Client: Which surface of the target, a probable nicotinate-nucleotide adenylyltransferase, does this 65-residue minibinder cover?

The target is: MVVGLFGGSFNPPHAGHALVAEIALRRLGLDQLWWMVTPGNPLKSRSELASLEDRIAACERLVSDPRIKVTAFEKSLGISYTANTLAKVKAKNPHVRFIWIMGADNLKSFHRWQKWREIAETFPIAVIDRPGSTLSYLSSTMAQAFSQARIDEDDAGVLWKKKAPAWVFIHGPRSTLSSTALRNNHK

The starting binder is: SELEEFKRIYEEYLKKIIEKHKDPDYRELFESIYKNLVAAYKMGYKSFEQIVESLKEMANYLLSQ

This is the structural model for those sequences.
Amino acid sequence: MVVGLFGGSFNPPHAGHALVAEIALRRLGLDQLWWMVTPGNPLKSRSELASLEDRIAACERLVSDPRIKVTAFEKSLGISYTANTLAKVKAKNPHVRFIWIMGADNLKSFHRWQKWREIAETFPIAVIDRPGSTLSYLSSTMAQAFSQARIDEDDAGVLWKKKAPAWVFIHGPRSTLSSTALRNNHK
Amino acid sequence: SELEEFKRIYEEYLKKIIEKHKDPDYRELFESIYKNLVAAYKMGYKSFEQIVESLKEMANYLLSQ
Repeated sequence: MVVGLFGGSFNPPHAGHALVAEIALRRLGLDQLWWMVTPGNPLKSRSELASLEDRIAACERLVSDPRIKVTAFEKSLGISYTANTLAKVKAKNPHVRFIWIMGADNLKSFHRWQKWREIAETFPIAVIDRPGSTLSYLSSTMAQAFSQARIDEDDAGVLWKKKAPAWVFIHGPRSTLSSTALRNNHK
Repeated sequence: SELEEFKRIYEEYLKKIIEKHKDPDYRELFESIYKNLVAAYKMGYKSFEQIVESLKEMANYLLSQ
């Protein structure tokens, strides 16, 4: 079973986040996507963060695909960084192939996340640019540090087979009709 | 029926999306969302009001880009 992990605070979530999730399901060969709502960023003012329950409900309202499961794994832990949560998720699900998913607008700051290198060395990573965005991935610290681990966007469907580190950048909505390349193989 | 009205709403937004965005990926993404919402309604997962609200929210986002 192949599962995408899409995490963030989502305060509030919006259609762009939902579209990243939809693109991930279409492009990565996922069986499910786990939309993980975090309890909060300890470095941000708590007065600006809607309740976890409200943010979960908002995410659920945006979900159109039944393969998307909204969850809040970190609520029960009290103190969590994304890397710690992902390690626990992997340990509890040893037969699942996980892909870490983030929007392209998070890529430039990903290196500021606690244990971000551990995430990149543990999970294949898909970076998805949402519709209407033209973010460049080449200037990010993650892209430079793991330049040898990048796969071609045309190979996004086999990312789940790769041993980490491995990552792909996916430009906004893509027609799967260009998948004649899957068979033609040429040129 | 509710699904006939939903299809009419979908087609109205689709016209606007394809007029604004010539990249066929926008149409394909919006069509996929529509089909998933129809399935969710038929399975009893979402109400008619919920699928209409979801469709409009996605359409308005795509049109704002």

Consultant: Its second and third helices cover a nonpolar helical patch around the target's Ala15, Ala18, Leu19 and Leu62, flanked by Arg26 and Arg61. They also reach the target loops bearing Ser64, Pro131 and Pro173. All structures here are predicted, and the outcomes are computed from them rather than measured. We call the best design so far the template.

Client: The first trial pairs E28Y, in helix 2, with K46E, in a loop. What happens?

Consultant: The variant is far less likely to bind, by the model. Binder Glu28 has a salt bridge to target Arg26, and Lys46 a hydrogen bond to the target's Val63 backbone. With both charges altered, no reliable pose emerges, and neither swap can be singled out.

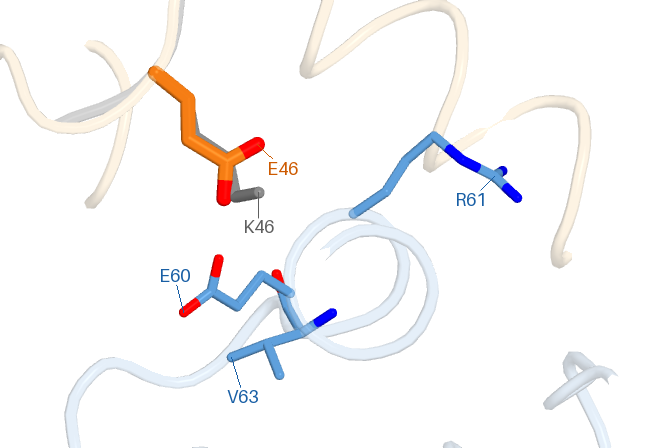
K46E, overlaid on the earlier pose near target Glu60, Arg61 and Val63, with the old side chain gray, the new orange and target residues blue. Throughout, dashed lines are the polar contacts of just the one model drawn; only those that persist from model to model count as bonds in the text.

Client: What about S54E, in helix 3?

Consultant: Binding becomes much less likely in the prediction. Binder Ser54 hydrogen-bonds to the backbone of target Arg61, whereas the glutamate variant cannot be placed with confidence. A longer, charged side chain may not fit so close to that backbone.

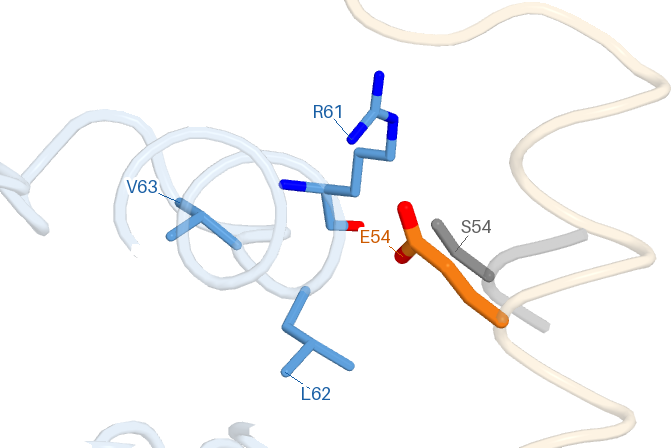
S54E beside target Arg61, Leu62 and Val63.

Client: And L29K, in helix 2?

Consultant: By the model, it is far less likely to bind. Binder Leu29 rests against target Leu19, and lysine leaves the pose uncertain, probably because burying a charge on a nonpolar surface is costly.

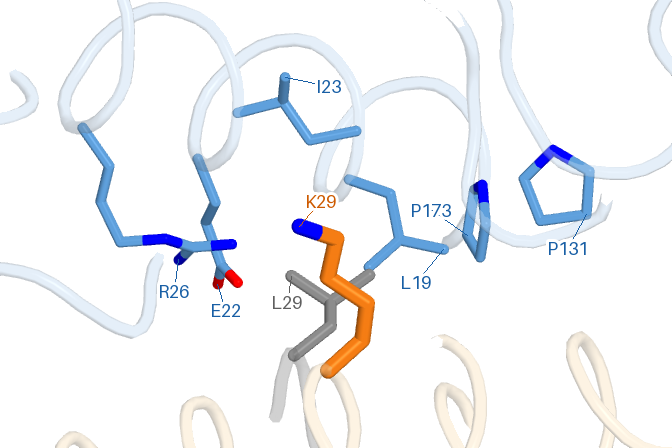
L29K with target Leu19, Ile23, Arg26 and Pro173.

Client: How does K46F fare?

Consultant: The model makes it less likely to bind. Phenylalanine lacks the amine that binder Lys46 can offer the target's Val63 backbone, which may be why no dependable complex results.

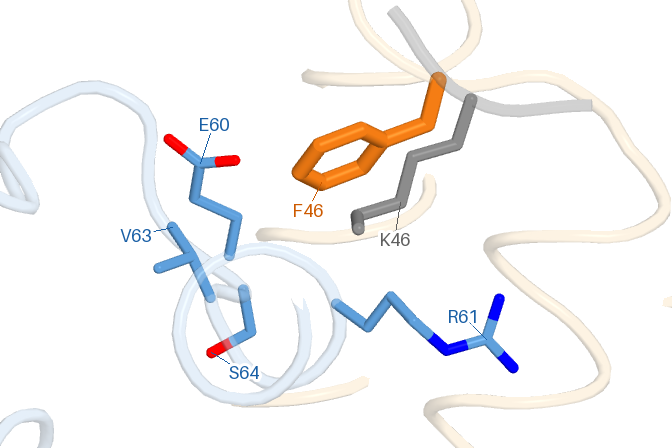
K46F near target Glu60, Val63 and Ser64.

Client: What does M58L do in helix 3?

Consultant: It is about as likely to bind, by the model, so the template stays. Binder Met58 touches target Ala15, Ala18, Leu19 and Leu62. The shorter leucine keeps Ala15 and Leu19, which seems to be enough nonpolar contact.

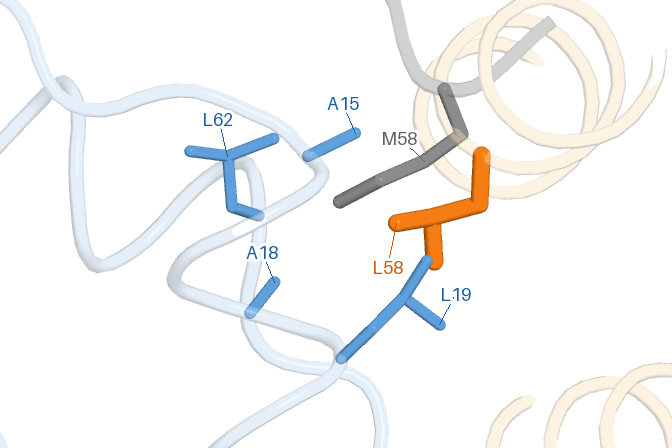
M58L among target Ala15, Ala18, Leu19 and Leu62.

Client: Suppose D25F in helix 2 comes with Y61W in helix 3?

Consultant: That pair is predicted to be far less likely to bind. Binder Asp25 lies against target Pro173, while Tyr61 covers the target's Ala15, Gly16 and Leu19 and hydrogen-bonds to its Arg130. The variant has no trustworthy pose. Either larger side chain might crowd the interface, and tryptophan also lacks the tyrosine hydroxyl.

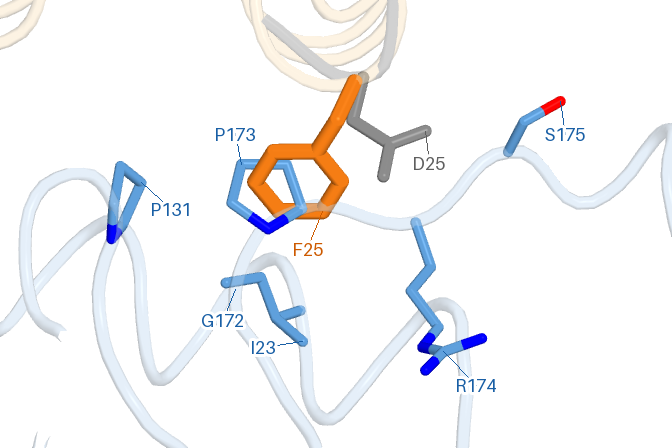
D25F, overlaid on the earlier pose near target Ile23, Pro131 and Pro173.

Client: What about D25E with A40S, both in helix 2?

Consultant: This design is more likely to bind, by the model, and becomes the template. Binder Glu25 meets target Pro173 just as aspartate does. Binder Ala40 has no consistent partner, but Ser40 hydrogen-bonds to the target's Ser64 backbone, and binder Met43 now reaches target Pro66. The hydroxyl plausibly secures that loop, though this trial cannot separate the swaps.

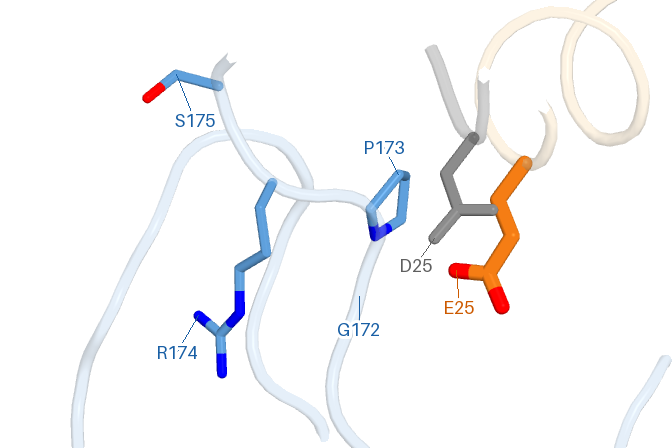
D25E alongside target Gly172, Pro173, Arg174 and Ser175.

Client: And E28D with S32W, on the same helix?

Consultant: Together they make binding far less likely in the model. Binder Glu28 and Ser32 only graze target Arg26 in the template, and the variant finds no convincing placement. The shorter acid, the bulky ring or both could be responsible.

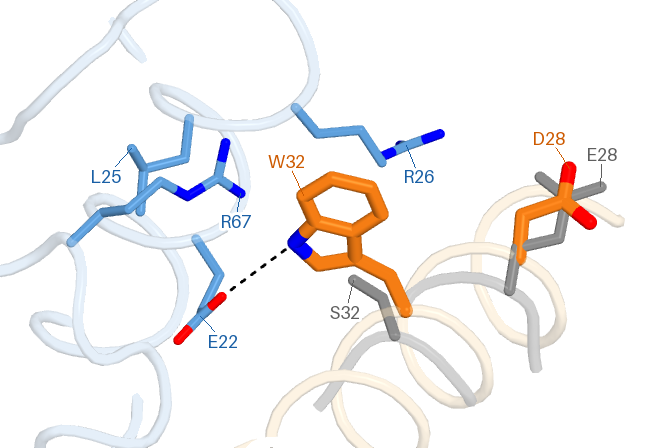
S32W and E28D near target Glu22, Leu25, Arg26 and Arg67.

Client: How does E57I, in helix 3, turn out?

Consultant: By the model it is more likely to bind, so Ile57 joins the template. Binder Glu57 sits against target Leu62, while isoleucine only brushes that residue and Ala15. Binder Leu29 gains contact with target Arg26 and Pro173, but other contacts go, including binder Tyr26's hydrogen bond to target Gly132. Removing a charge beside a nonpolar patch may help, though the contacts give no clear explanation.

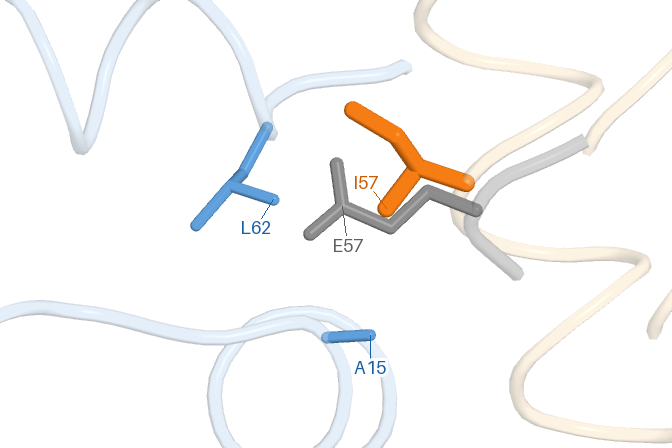
E57I with target Ala15 and Leu62.

Client: What about M58Y, next door?

Consultant: It comes out less likely to bind in the prediction. Binder Met58 covers target Ala15, Ala18 and Leu19. Tyrosine leaves Ala15, extends to target Leu62 and Ser64, and hydrogen-bonds to that leucine's backbone. Meanwhile binder Leu29 loses target Leu19 and binder Met43 loses target Pro66, suggesting that accommodating the ring disturbs the wider fit.

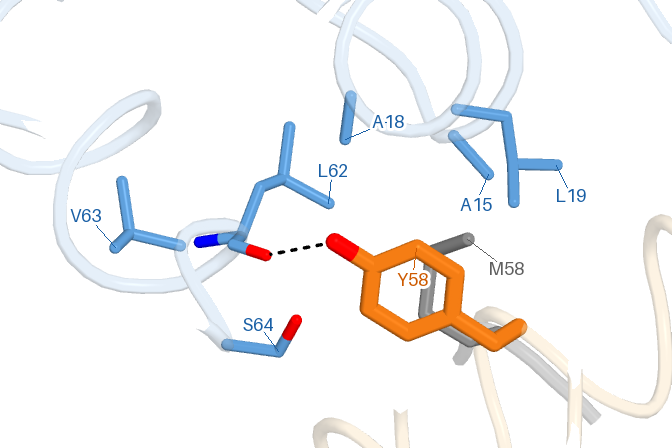
M58Y among target Ala15, Ala18, Leu19, Leu62 and Ser64.

Client: And S32H?

Consultant: The model judges it less likely to bind. Binder Ser32 skims target Glu22 and Arg26, and histidine adds only faint contact with target Asp65 and Arg67. The salt bridge to Arg26 passes from binder Glu28 to Glu25, perhaps a poorer arrangement.

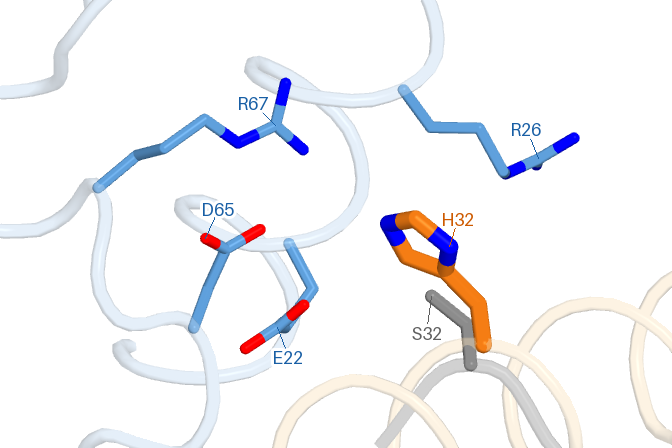
S32H near target Glu22, Arg26, Asp65 and Arg67.

Client: What does L37A do in helix 2?

Consultant: It is far more likely to bind, by the model, and is carried forward. Binder Leu37 presses on target Ser64, which alanine hardly reaches. Binder Lys46, Glu53 and Ser54 now settle against target Ser64, Arg61 and Leu62, respectively, although some contacts disappear, including Ser54's hydrogen bond to the Arg61 backbone. The smaller side chain probably lets the target loop seat more comfortably.

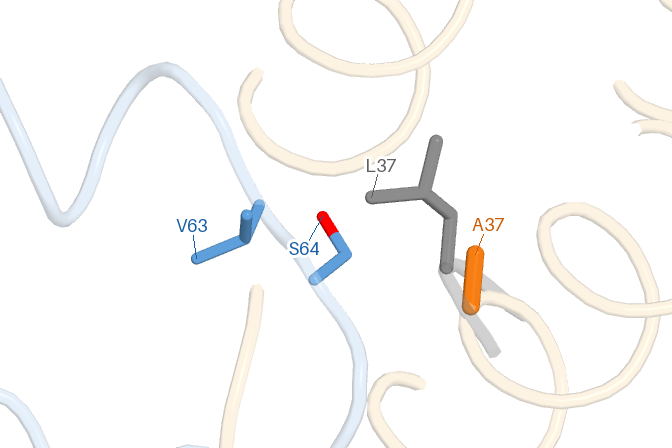
L37A beside target Val63 and Ser64.

Client: How about E53T, in helix 3?

Consultant: The predicted chance of binding is about the same, and the template keeps Glu53. That glutamate leans on target Arg61, whereas threonine scarcely meets it, so the contact appears dispensable despite the complementary charges.

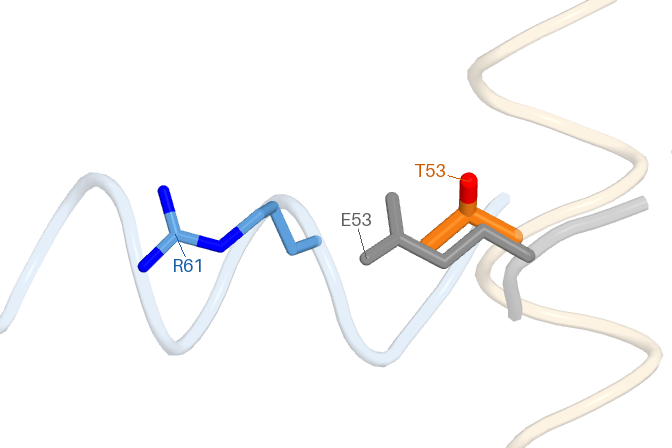
E53T with target Arg61.

Client: And K22N, in a loop?

Consultant: Binding is about equally likely in the model, so the swap is not kept. Binder Lys22 touches target Thr176 and hydrogen-bonds to it through its own backbone. Asparagine makes no lasting contact, which suggests this edge contributes little.

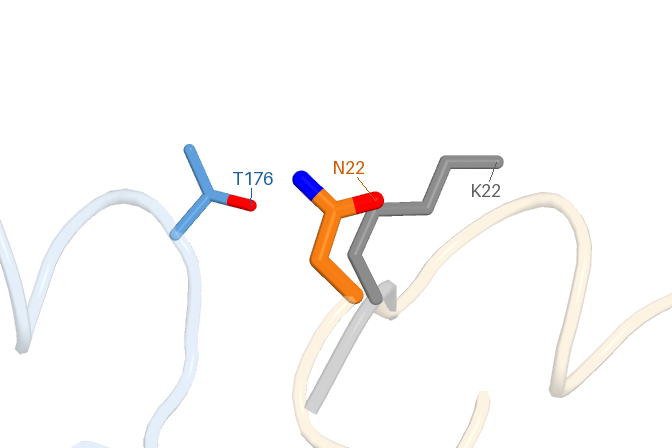
K22N near target Thr176.

Client: What happens with Y45W in a loop plus I51N in helix 3?

Consultant: The variant is much less likely to bind, by the model. Either ring at binder position 45 lies on target Pro66, and Asn51 hydrogen-bonds to target Ser64, which Ile51 only grazes. Some contacts appear elsewhere, but binder Lys46 and Glu53 lose their packing against target Ser64 and Arg61. The larger ring might shift the loop, or losing isoleucine might loosen the binder's core; the trial cannot tell.

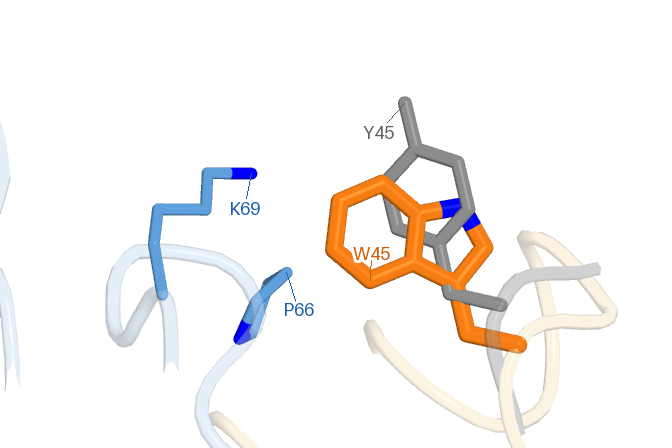
Y45W beside target Pro66 and Lys69.

Client: What about E25D, restoring the starting residue?

Consultant: The model finds it about as likely to bind, and Glu25 stays. Both acids contact target Pro173. This suggests that A40S supplies the gain in the earlier pair, although the template has changed since.

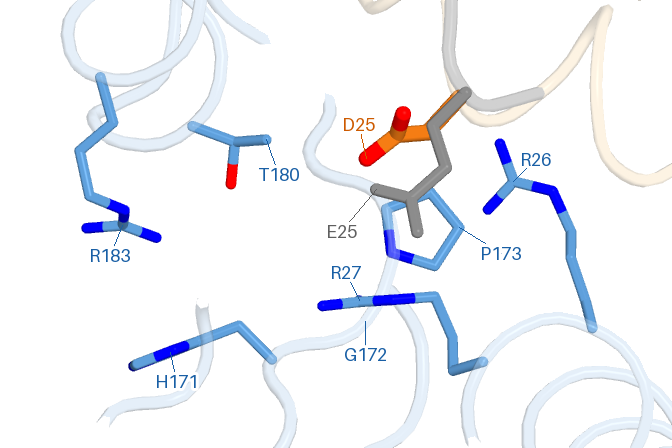
E25D with target Arg26, Arg27, His171 and Pro173.

Client: And L29K on the present template?

Consultant: It is far less likely to bind, by the model. Binder Leu29 here nestles against target Ile23, Arg26 and Pro173, and lysine again gives no reliable pose. A positive charge probably suits neither the nonpolar surface nor the nearby arginine.

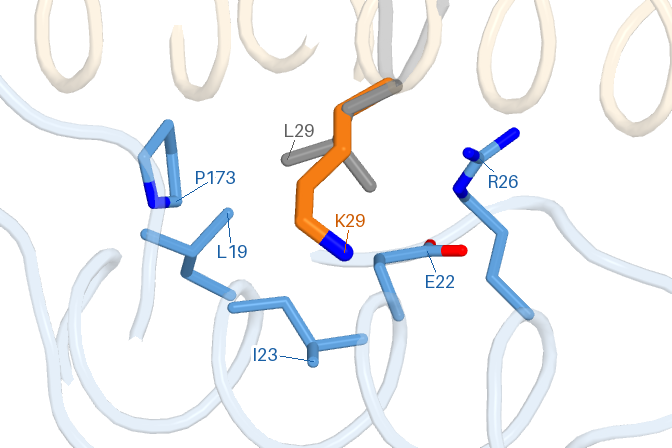
L29K, overlaid on the earlier pose near target Leu19, Ile23, Arg26 and Pro173.

Client: Which design is best overall?

Consultant: The one carrying D25E, L37A, A40S and E57I. It is far more likely to bind than the start, by the model, and its interface is predicted with confidence.

Its sequence is: SELEEFKRIYEEYLKKIIEKHKDPEYRELFESIYKNAVASYKMGYKSFEQIVESLKIMANYLLSQ

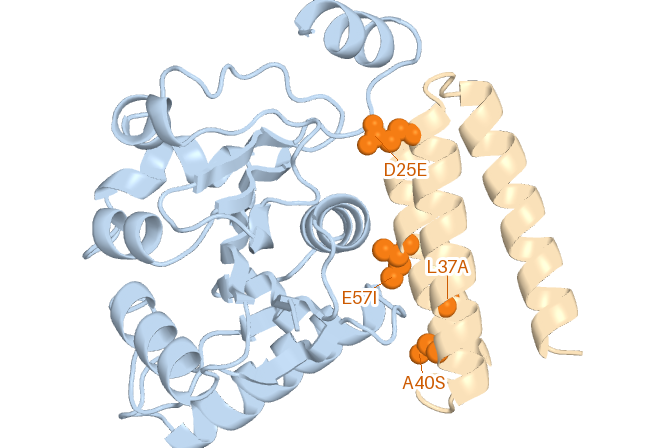
The final complex, with the target pale blue, the binder pale orange and side chains that differ from the start as orange spheres.

Client: So what does this target want from a binder?

Consultant: The predictions favor nonpolar cover for the target surface from Ala15 to Ile23, supplied by binder Leu29, Met58, Tyr61 and Leu62. Binder position 58 takes methionine or leucine better than tyrosine, and position 57 does better with isoleucine than glutamate.

Along the target loop from Val63 to Pro66, they favor small binder residues: alanine at 37 and hydrogen-bonding serines at 40 and 54. Binder Lys46 bonds to the target backbone there, while Met43 and Tyr45 cover target Pro66. Near target Arg26, they favor keeping binder Glu28 for its salt bridge and a small serine at 32. Binder positions 22, 25 and 53 show some latitude, accepting asparagine, aspartate and threonine, respectively.

The predictions argue against lysine at binder position 29, glutamate at 54, phenylalanine at 46 and histidine at 32. Large rings at 25, 28 and 32, and tryptophan at 45 and 61, are also suspect, though tested only in pairs. An added hydrogen bond is no guarantee of improvement, since the fit of the whole interface appears to matter more.